Designing a minibinder against YceD

A surface that mixes oily side chains with charged ones poses a chemical problem: a binder must cover the former without stripping water from charges it cannot pair. The surface here belongs to YceD, the large ribosomal RNA subunit accumulation protein of Acidiferrobacter. All structures and binding effects below come from computation, not from laboratory measurement.

Target sequence: MESGFLPRSVDPERAADQGLVFVAPLDAAPLTRLRQLAAGDAGRISSRLAFLRDEQGRAVMEGHAEASLPLLCQRCAAVFRFELHADWRRIFVRSEADEQDLAEKGVDVCYHDGPLNVADVVEEELVLALPMAPRHPEGCESILRPAAGTHPFAGLAGLLKRDRRDNRN

Starting binder: GRESEDIRRILEREYEQFVKLFLARADIIRKRNRKGGFSKDAKRREKEYEEFFLEFFGVFQELFMKIAEEEEEERRRR

Structure prediction before any mutation:
């Protein structure tokens, strides 16, 4: 069953029993963690959350989110729009002991006793998907390696050369 | 000079953004490891994270060294 809105909260057990699928945008403005990491407004986040049962009867969430975020390029220090997307899968268990056992086996699971905050889930997965050193896809040059005379930071290289000339008195 | 100050401000801004992102990701990973024990994906993400941090820090360290050299030469002339 598909819904055209994101609920504020969802019970993963009940949603999995009903096979619920939510496909809707999420406003990024109230997402404080994500907003503080961006170099400007993030706008709207495209989100899909699907709930189902696995073969062992456990509740599973399969999620996808996309956002266009302004980020600072690590190479050239200019702001650019980065196309961010995250895909995740969480298995919900009813006890911390089961969660710990599955985690030790390398299964990504979550003990959760109550409804999920949907916006928090989406925000966390997007923060985890952010590149630690964002860069333009291609065509930008490092502020530390000026190309011969044509780099956007050629002014920085010229400033350093000018300072060296002043120091040669 | 003013040129060195402009470069320093750019580097400080980039460093602050990197630290914010590092701490935000580390906080999420730490909370998941505490709640659900230990995940292979969390270990791999943490390792990739350390590798990116070292690369990024290396870029900033090199540029800061250039600025420090300029400022040291200015002081010697006084």
């Amino acid at each position: 069953m598909e819904s055209g809105f994101l609920p504020r909260s969802v019970d993963p057990e009940r949603a999995a029993d009903q096979g619920l699928v939510f496909v809707a945008p999420l406003d990024a403005a109230p997402l404080t963690r994500l907003r503080q990491l961006a170099a400007g407004d993030a706008g709207r986040i495209s989100s899909r959350l699907a709930f189902l049962r696995d073969e062992q009867g456990r509740a599973v969430m399969e999620g996808h989110a996309e956002a266009s975020l302004p980020l600072l390029c690590q190479r050239c220090a200019a702001v650019f729009r980065f196309e961010l997307h995250a895909d995740w899968r969480r298995i919900f268990v009813r006890s911390e002991a089961d969660e710990q056992d599955l985690a030790e086996k390398g299964v990504d699971v979550c003990y959760h006793d109550g409804p999920l905050n949907v916006a928090d889930v989406v925000e966390e997965e997007l923060v985890l998907a952010l590149p630690m050193a964002p860069r333009h896809p291609e065509g930008c040059e490092s502020i530390l390696r000026p190309a011969a005379g044509t780099h956007p930071f050629a002014g920085l290289a010229g400033l350093l050369k000018r300072d060296r000339r002043d120091n040669r008195n | 000079g003013r040129e060195s100050e402009d470069i320093r401000r750019i580097l400080e801004r980039e460093y602050e953004q990197f630290v914010k992102l590092f701490l935000a990701r580390a906080d999420i990973i730490r909370k998941r490891n505490r709640k659900g024990g230990f995940s292979k994906d969390a270990k791999r993400r943490e390792k990739e994270y350390e590798e990116f941090f070292l690369e990024f820090f290396g870029v900033f360290q090199e540029l800061f060294m250039k600025i420090a050299e300029e400022e040291e030469e200015e002081r010697r002339r006084r």

The binder has 78 residues, forming two helices joined by a loop. Each step alters the reference, meaning the best design so far, and is compared with it. Every change is in the binder.

What does L63Q do to a second-helix leucine that rests against the target's I143 and L144?

Prediction: The design ranks neither better nor worse, so the reference stands. The binder repositions, and the polar glutamine only grazes the target's A147. The leucine's contacts appear dispensable in this arrangement.

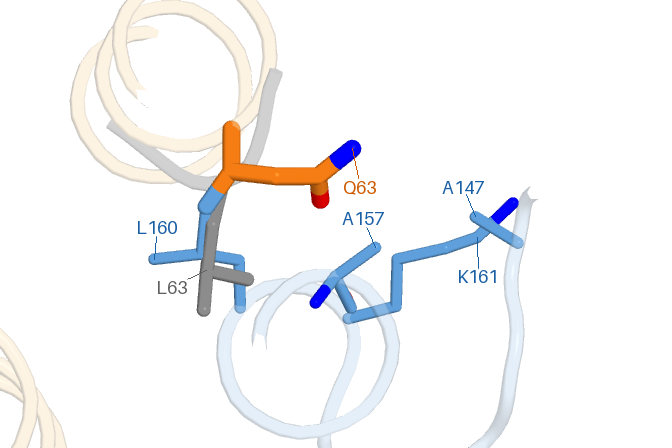
L63Q near target A147, A157, L160 and K161, with the old binder laid onto the new pose, the old side chain gray, the new one orange and target residues blue. Dashes in these pictures mark polar contacts in a single prediction; the description keeps to bonds found in a majority of the models.

What follows from K20R and R77S together, when first-helix K20 brushes the target's Q36 and L37, and second-helix R77 has no lasting contact?

Prediction: Predicted affinity holds level, and neither change is kept. Although the binder moves, R20 offers the same charge and the same faint touch, while S77 stays clear of the target.

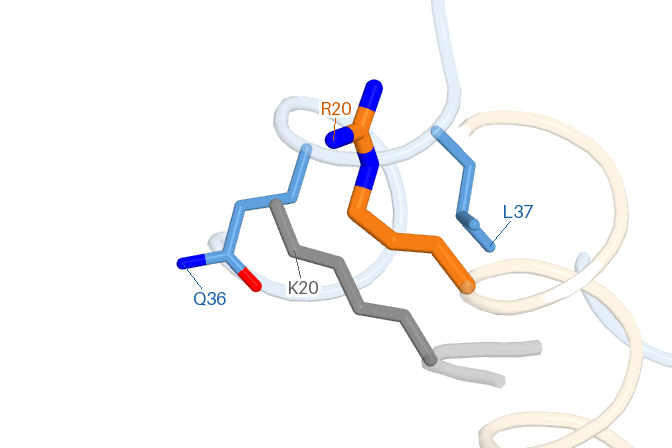
K20R beside target Q36 and L37.

How does F18Y fare, adding a hydroxyl to a first-helix ring that lies against the target's M132?

Prediction: It performs like the reference in silico and is set aside. Tyrosine still covers M132, suggesting that either ring suits the methionine. The binder shifts, and its R25 loses a hydrogen bond to the target's L130 backbone.

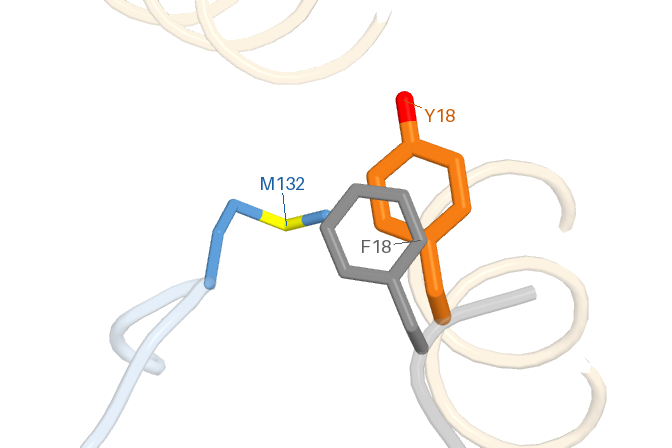
F18Y beside target M132.

What comes of V59F, which enlarges a second-helix side chain touching the target's L144?

Prediction: The modelled interface is about as good as before, and valine stays. In an altered pose, the phenylalanine merely skims the target's Q74, so the added bulk seems to find no pocket.

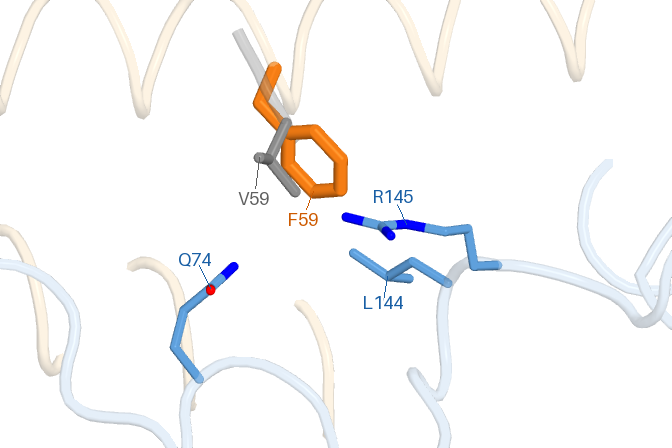
V59F near target Q74, L144 and R145, with the old binder laid onto the new pose.

What happens with F56R, where a second-helix ring leaning on the target's Q74 gives way to a positive charge?

Prediction: Predicted affinity rises sharply, and this design becomes the reference. R56 hydrogen-bonds to Q74 and forms a salt bridge with the target's D163, polar partnerships that phenylalanine cannot offer. The binder also resettles: its S4 and I7 meet the target's F153, and its V59 meets L159, although its R25 loses some contacts. The gain probably reflects both the local chemistry and the new placement.

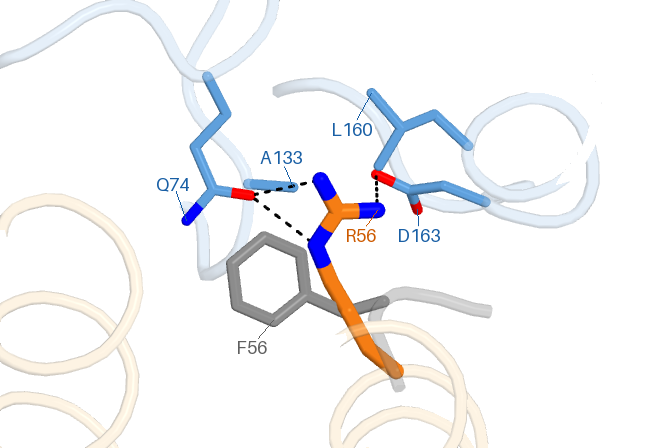
F56R among target Q74, A133, L160 and D163.

What is the effect of A24F, at a first-helix alanine that scarcely reaches the target's L37 and V127?

Prediction: The design ranks better, and F24 is carried forward. The ring settles against the target's R33, Q36 and L37, plausibly covering surface that a methyl group leaves open. Contacts also rearrange along the helix, with binder Q17 gaining a hydrogen bond to the target's L72 backbone and binder L11 leaving I143.

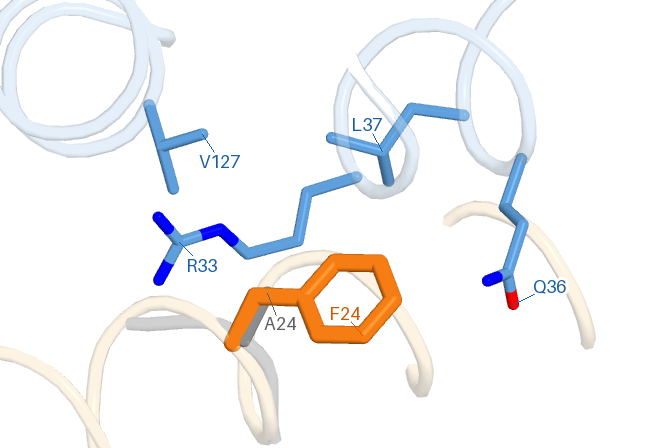
A24F among target R33, Q36, L37 and V127.

How does the binder's loop respond to F38L with S39V, given that F38 brushes the target's D108 and S39 hydrogen-bonds to it?

Prediction: The modelled interface deteriorates, so both changes are dropped. Neither new residue holds a contact, and the binder moves, gaining some contacts elsewhere but separating its F22 from the target's M132. Valine lacks serine's hydroxyl, which may explain the loss, but the paired changes cannot be judged separately.

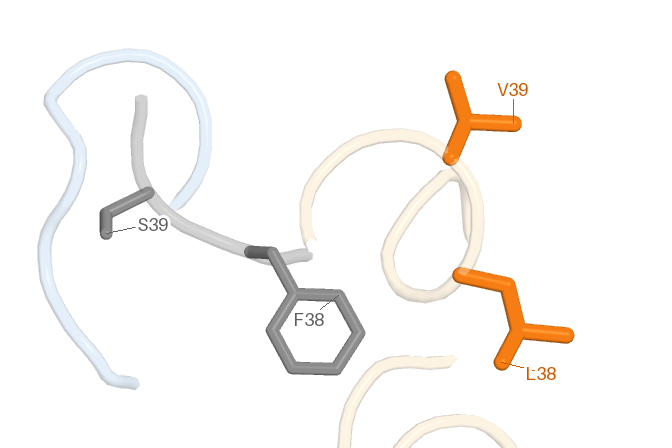
F38L and S39V, with the old binder laid onto the new pose and no target residue near enough to draw.

What does E3D bring, shortening an acid at the start of the first helix that touches and hydrogen-bonds to the target's H151?

Prediction: The ranking hardly moves, and glutamate remains. Aspartate only just reaches H151, and the binder's E14 and Q17 lose hydrogen bonds too. These bonds apparently carry little weight here.

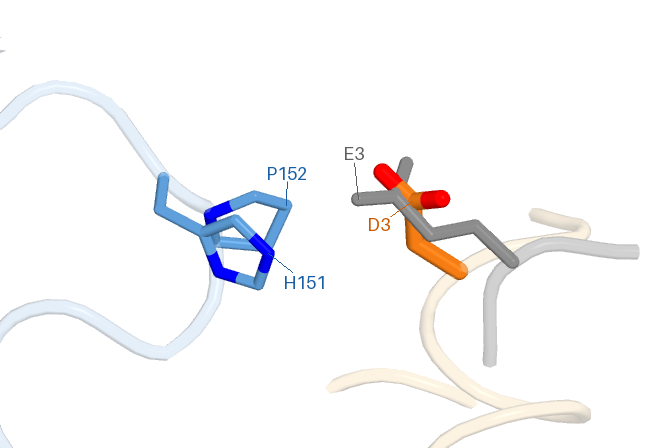
E3D near target H151 and P152.

What results from E14L with A42R? First-helix E14 hydrogen-bonds to the target's Q74 and lies against it and A77, while second-helix A42 lightly touches D108.

Prediction: This design outperforms the reference in silico and replaces it, with both changes kept. L14 nestles against the target's L72, Q74 and A77, retaining the backbone hydrogen bond to Q74. R42 forms salt bridges with the target's D108 and E125. Binder K31 also pairs with the target's E124 as binder R32 lets go of it, and R56 loses a hydrogen bond to Q74. Leucine suits a largely nonpolar patch and arginine an acidic one, so either or both could account for the gain.

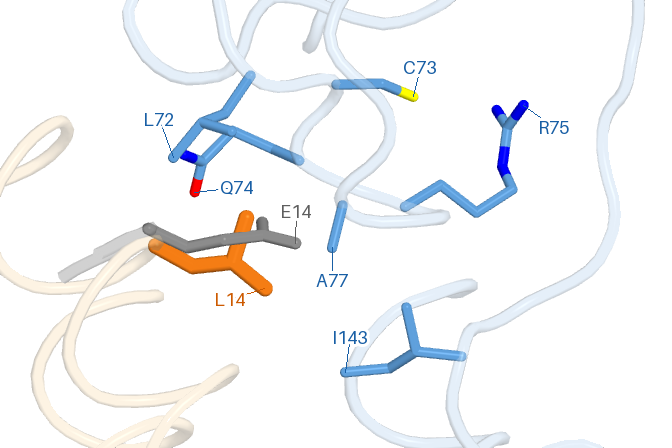
E14L among target L72, C73, Q74, R75, A77 and I143.

Where does E70L lead, replacing a second-helix acid that rests on the target's F153?

Prediction: By the model, binding is about as likely as before, and the change is not adopted. Leucine touches both F153 and P152 of the target. The contacts do not explain why this oilier match earns nothing.

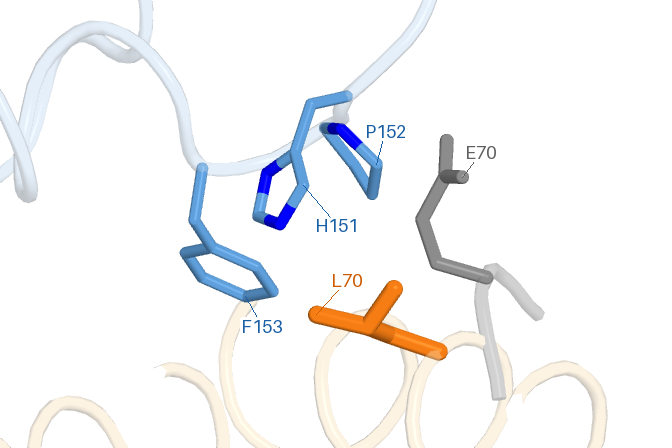
E70L beside target H151, P152 and F153.

What does K31R do to a first-helix lysine paired with the target's E124?

Prediction: The two designs rank alike, leaving lysine in place. Arginine keeps the salt bridge but sits near the target's R33, whose like charge may offset any benefit.

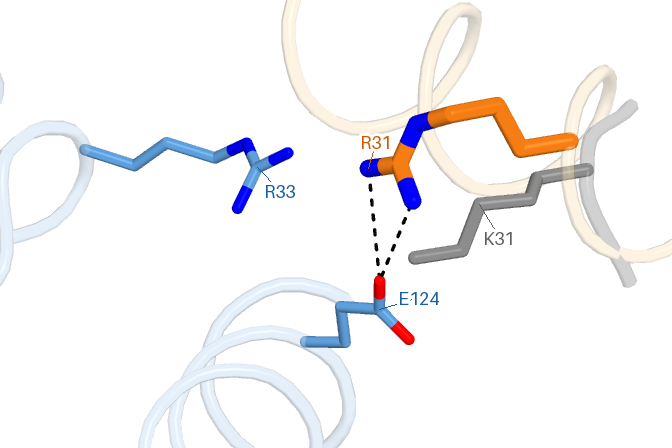
K31R near target R33 and E124.

How does K20L turn out, now that this first-helix lysine lies against the target's Q36 and L37 and hydrogen-bonds to the Q36 backbone?

Prediction: Predicted affinity is essentially unchanged, and the reference keeps K20. Leucine preserves the packing without the hydrogen bond. Given the earlier arginine result, this position seems tolerant of different long side chains.

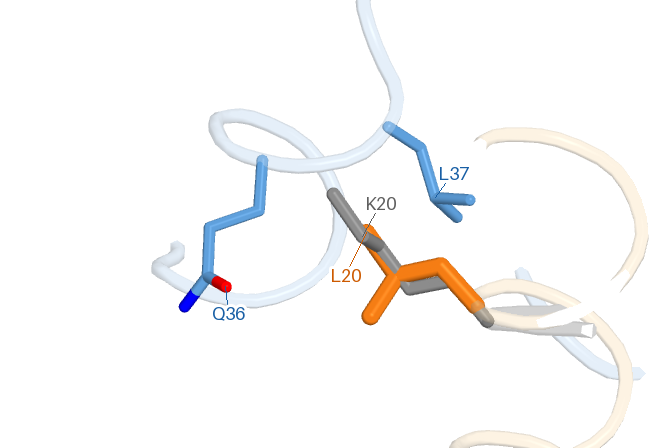
K20L beside target Q36 and L37.

What follows from E73L, at a second-helix position with no persistent target contact?

Prediction: The design ties with the reference in silico and is not retained. Leucine finds no partner either, which probably explains the tie, even though binder E70 slips off the target's F153.

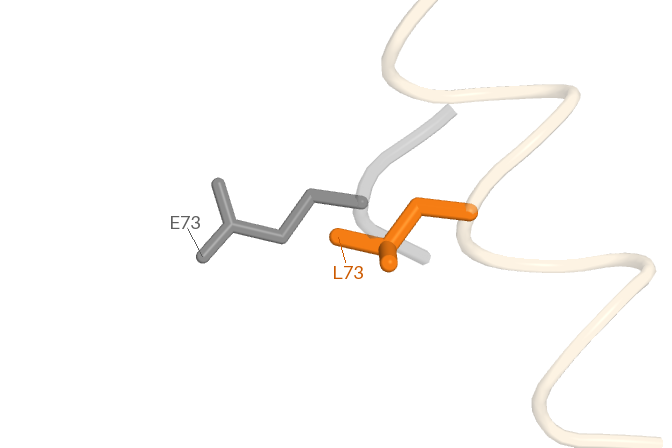
E73L, with no target residue near enough to draw.

What comes of K40R with V59E in the second helix, where K40 grazes the target's G106 and V59 sits against L159?

Prediction: The modelled interface neither improves nor deteriorates appreciably, and both changes are left behind. R40 hydrogen-bonds to the target's E104 backbone, while E59 loses touch with the target. Elsewhere, binder K66 pairs with the target's D163, and binder K20 leaves Q36 and L37. Gains and losses may cancel.

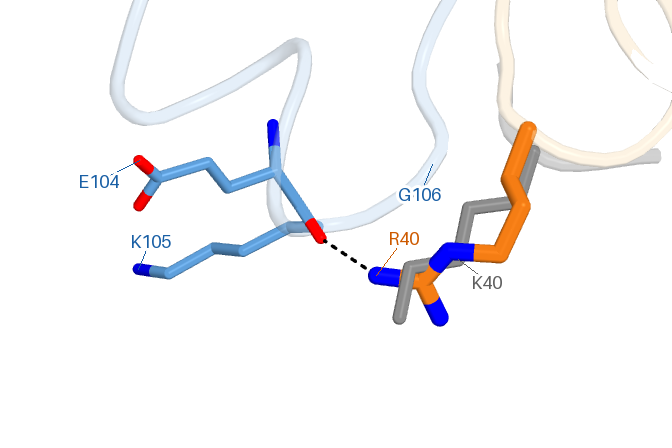
K40R near target E104, K105 and G106.

What is the effect of K66I, at a second-helix lysine lying along the target's L156?

Prediction: It ranks level with the reference, which is retained. Isoleucine touches the target's L156 and L160, but binder I67 loses F153, so one nonpolar contact may simply be traded for another.

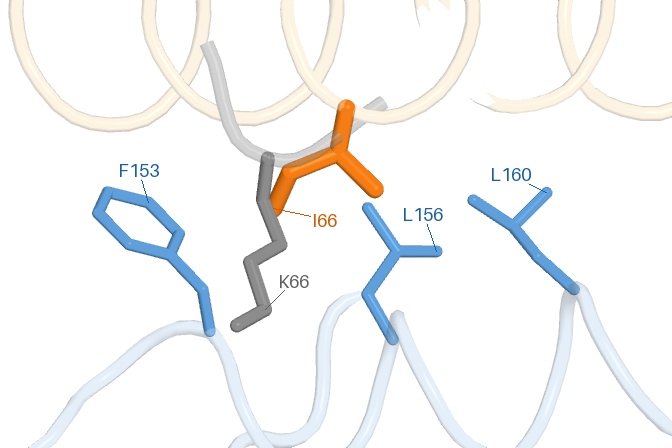
K66I near target F153, L156 and L160.

The best design overall carries F56R, A24F, E14L and A42R. It ranks far better than the start, and its interface is predicted with confidence.

Final binder: GRESEDIRRILERLYEQFVKLFLFRADIIRKRNRKGGFSKDRKRREKEYEEFFLERFGVFQELFMKIAEEEEEERRRR

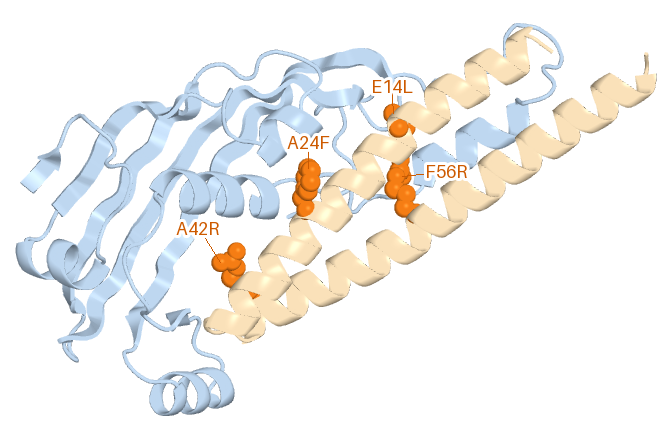
The final complex, with the target pale blue, the binder pale orange and side chains that differ from the start as orange spheres.

So what does this target want from a binder? The predictions favor nonpolar cover for its oily patches. Binder F18, L21, F22, Y49, F52 and F53 gather around the target's M132, binder I28 and F38 meet L128, and binder I7, V59, L63 and I67 line the stretch from F153 to L159. A large ring at binder position 24 suits the target's R33, Q36 and L37, and leucine at 14 fits beside L72 and A77.

At polar sites, the predictions favor long, positive side chains. Arginine at binder position 56 brings the largest gain, although in the final model it bonds to the target's Q74 backbone and touches A133, without its earlier bridge to D163. Binder K31, R32 and R42 answer the target's acidic D108, E124 and E125, with R42 supported only in combination with L14.

The change to avoid, by the model, is replacing the loop's F38 and S39 together with leucine and valine. Swaps between similar side chains, and added greasiness at binder positions 20, 66, 70 and 73, offer no predicted advantage.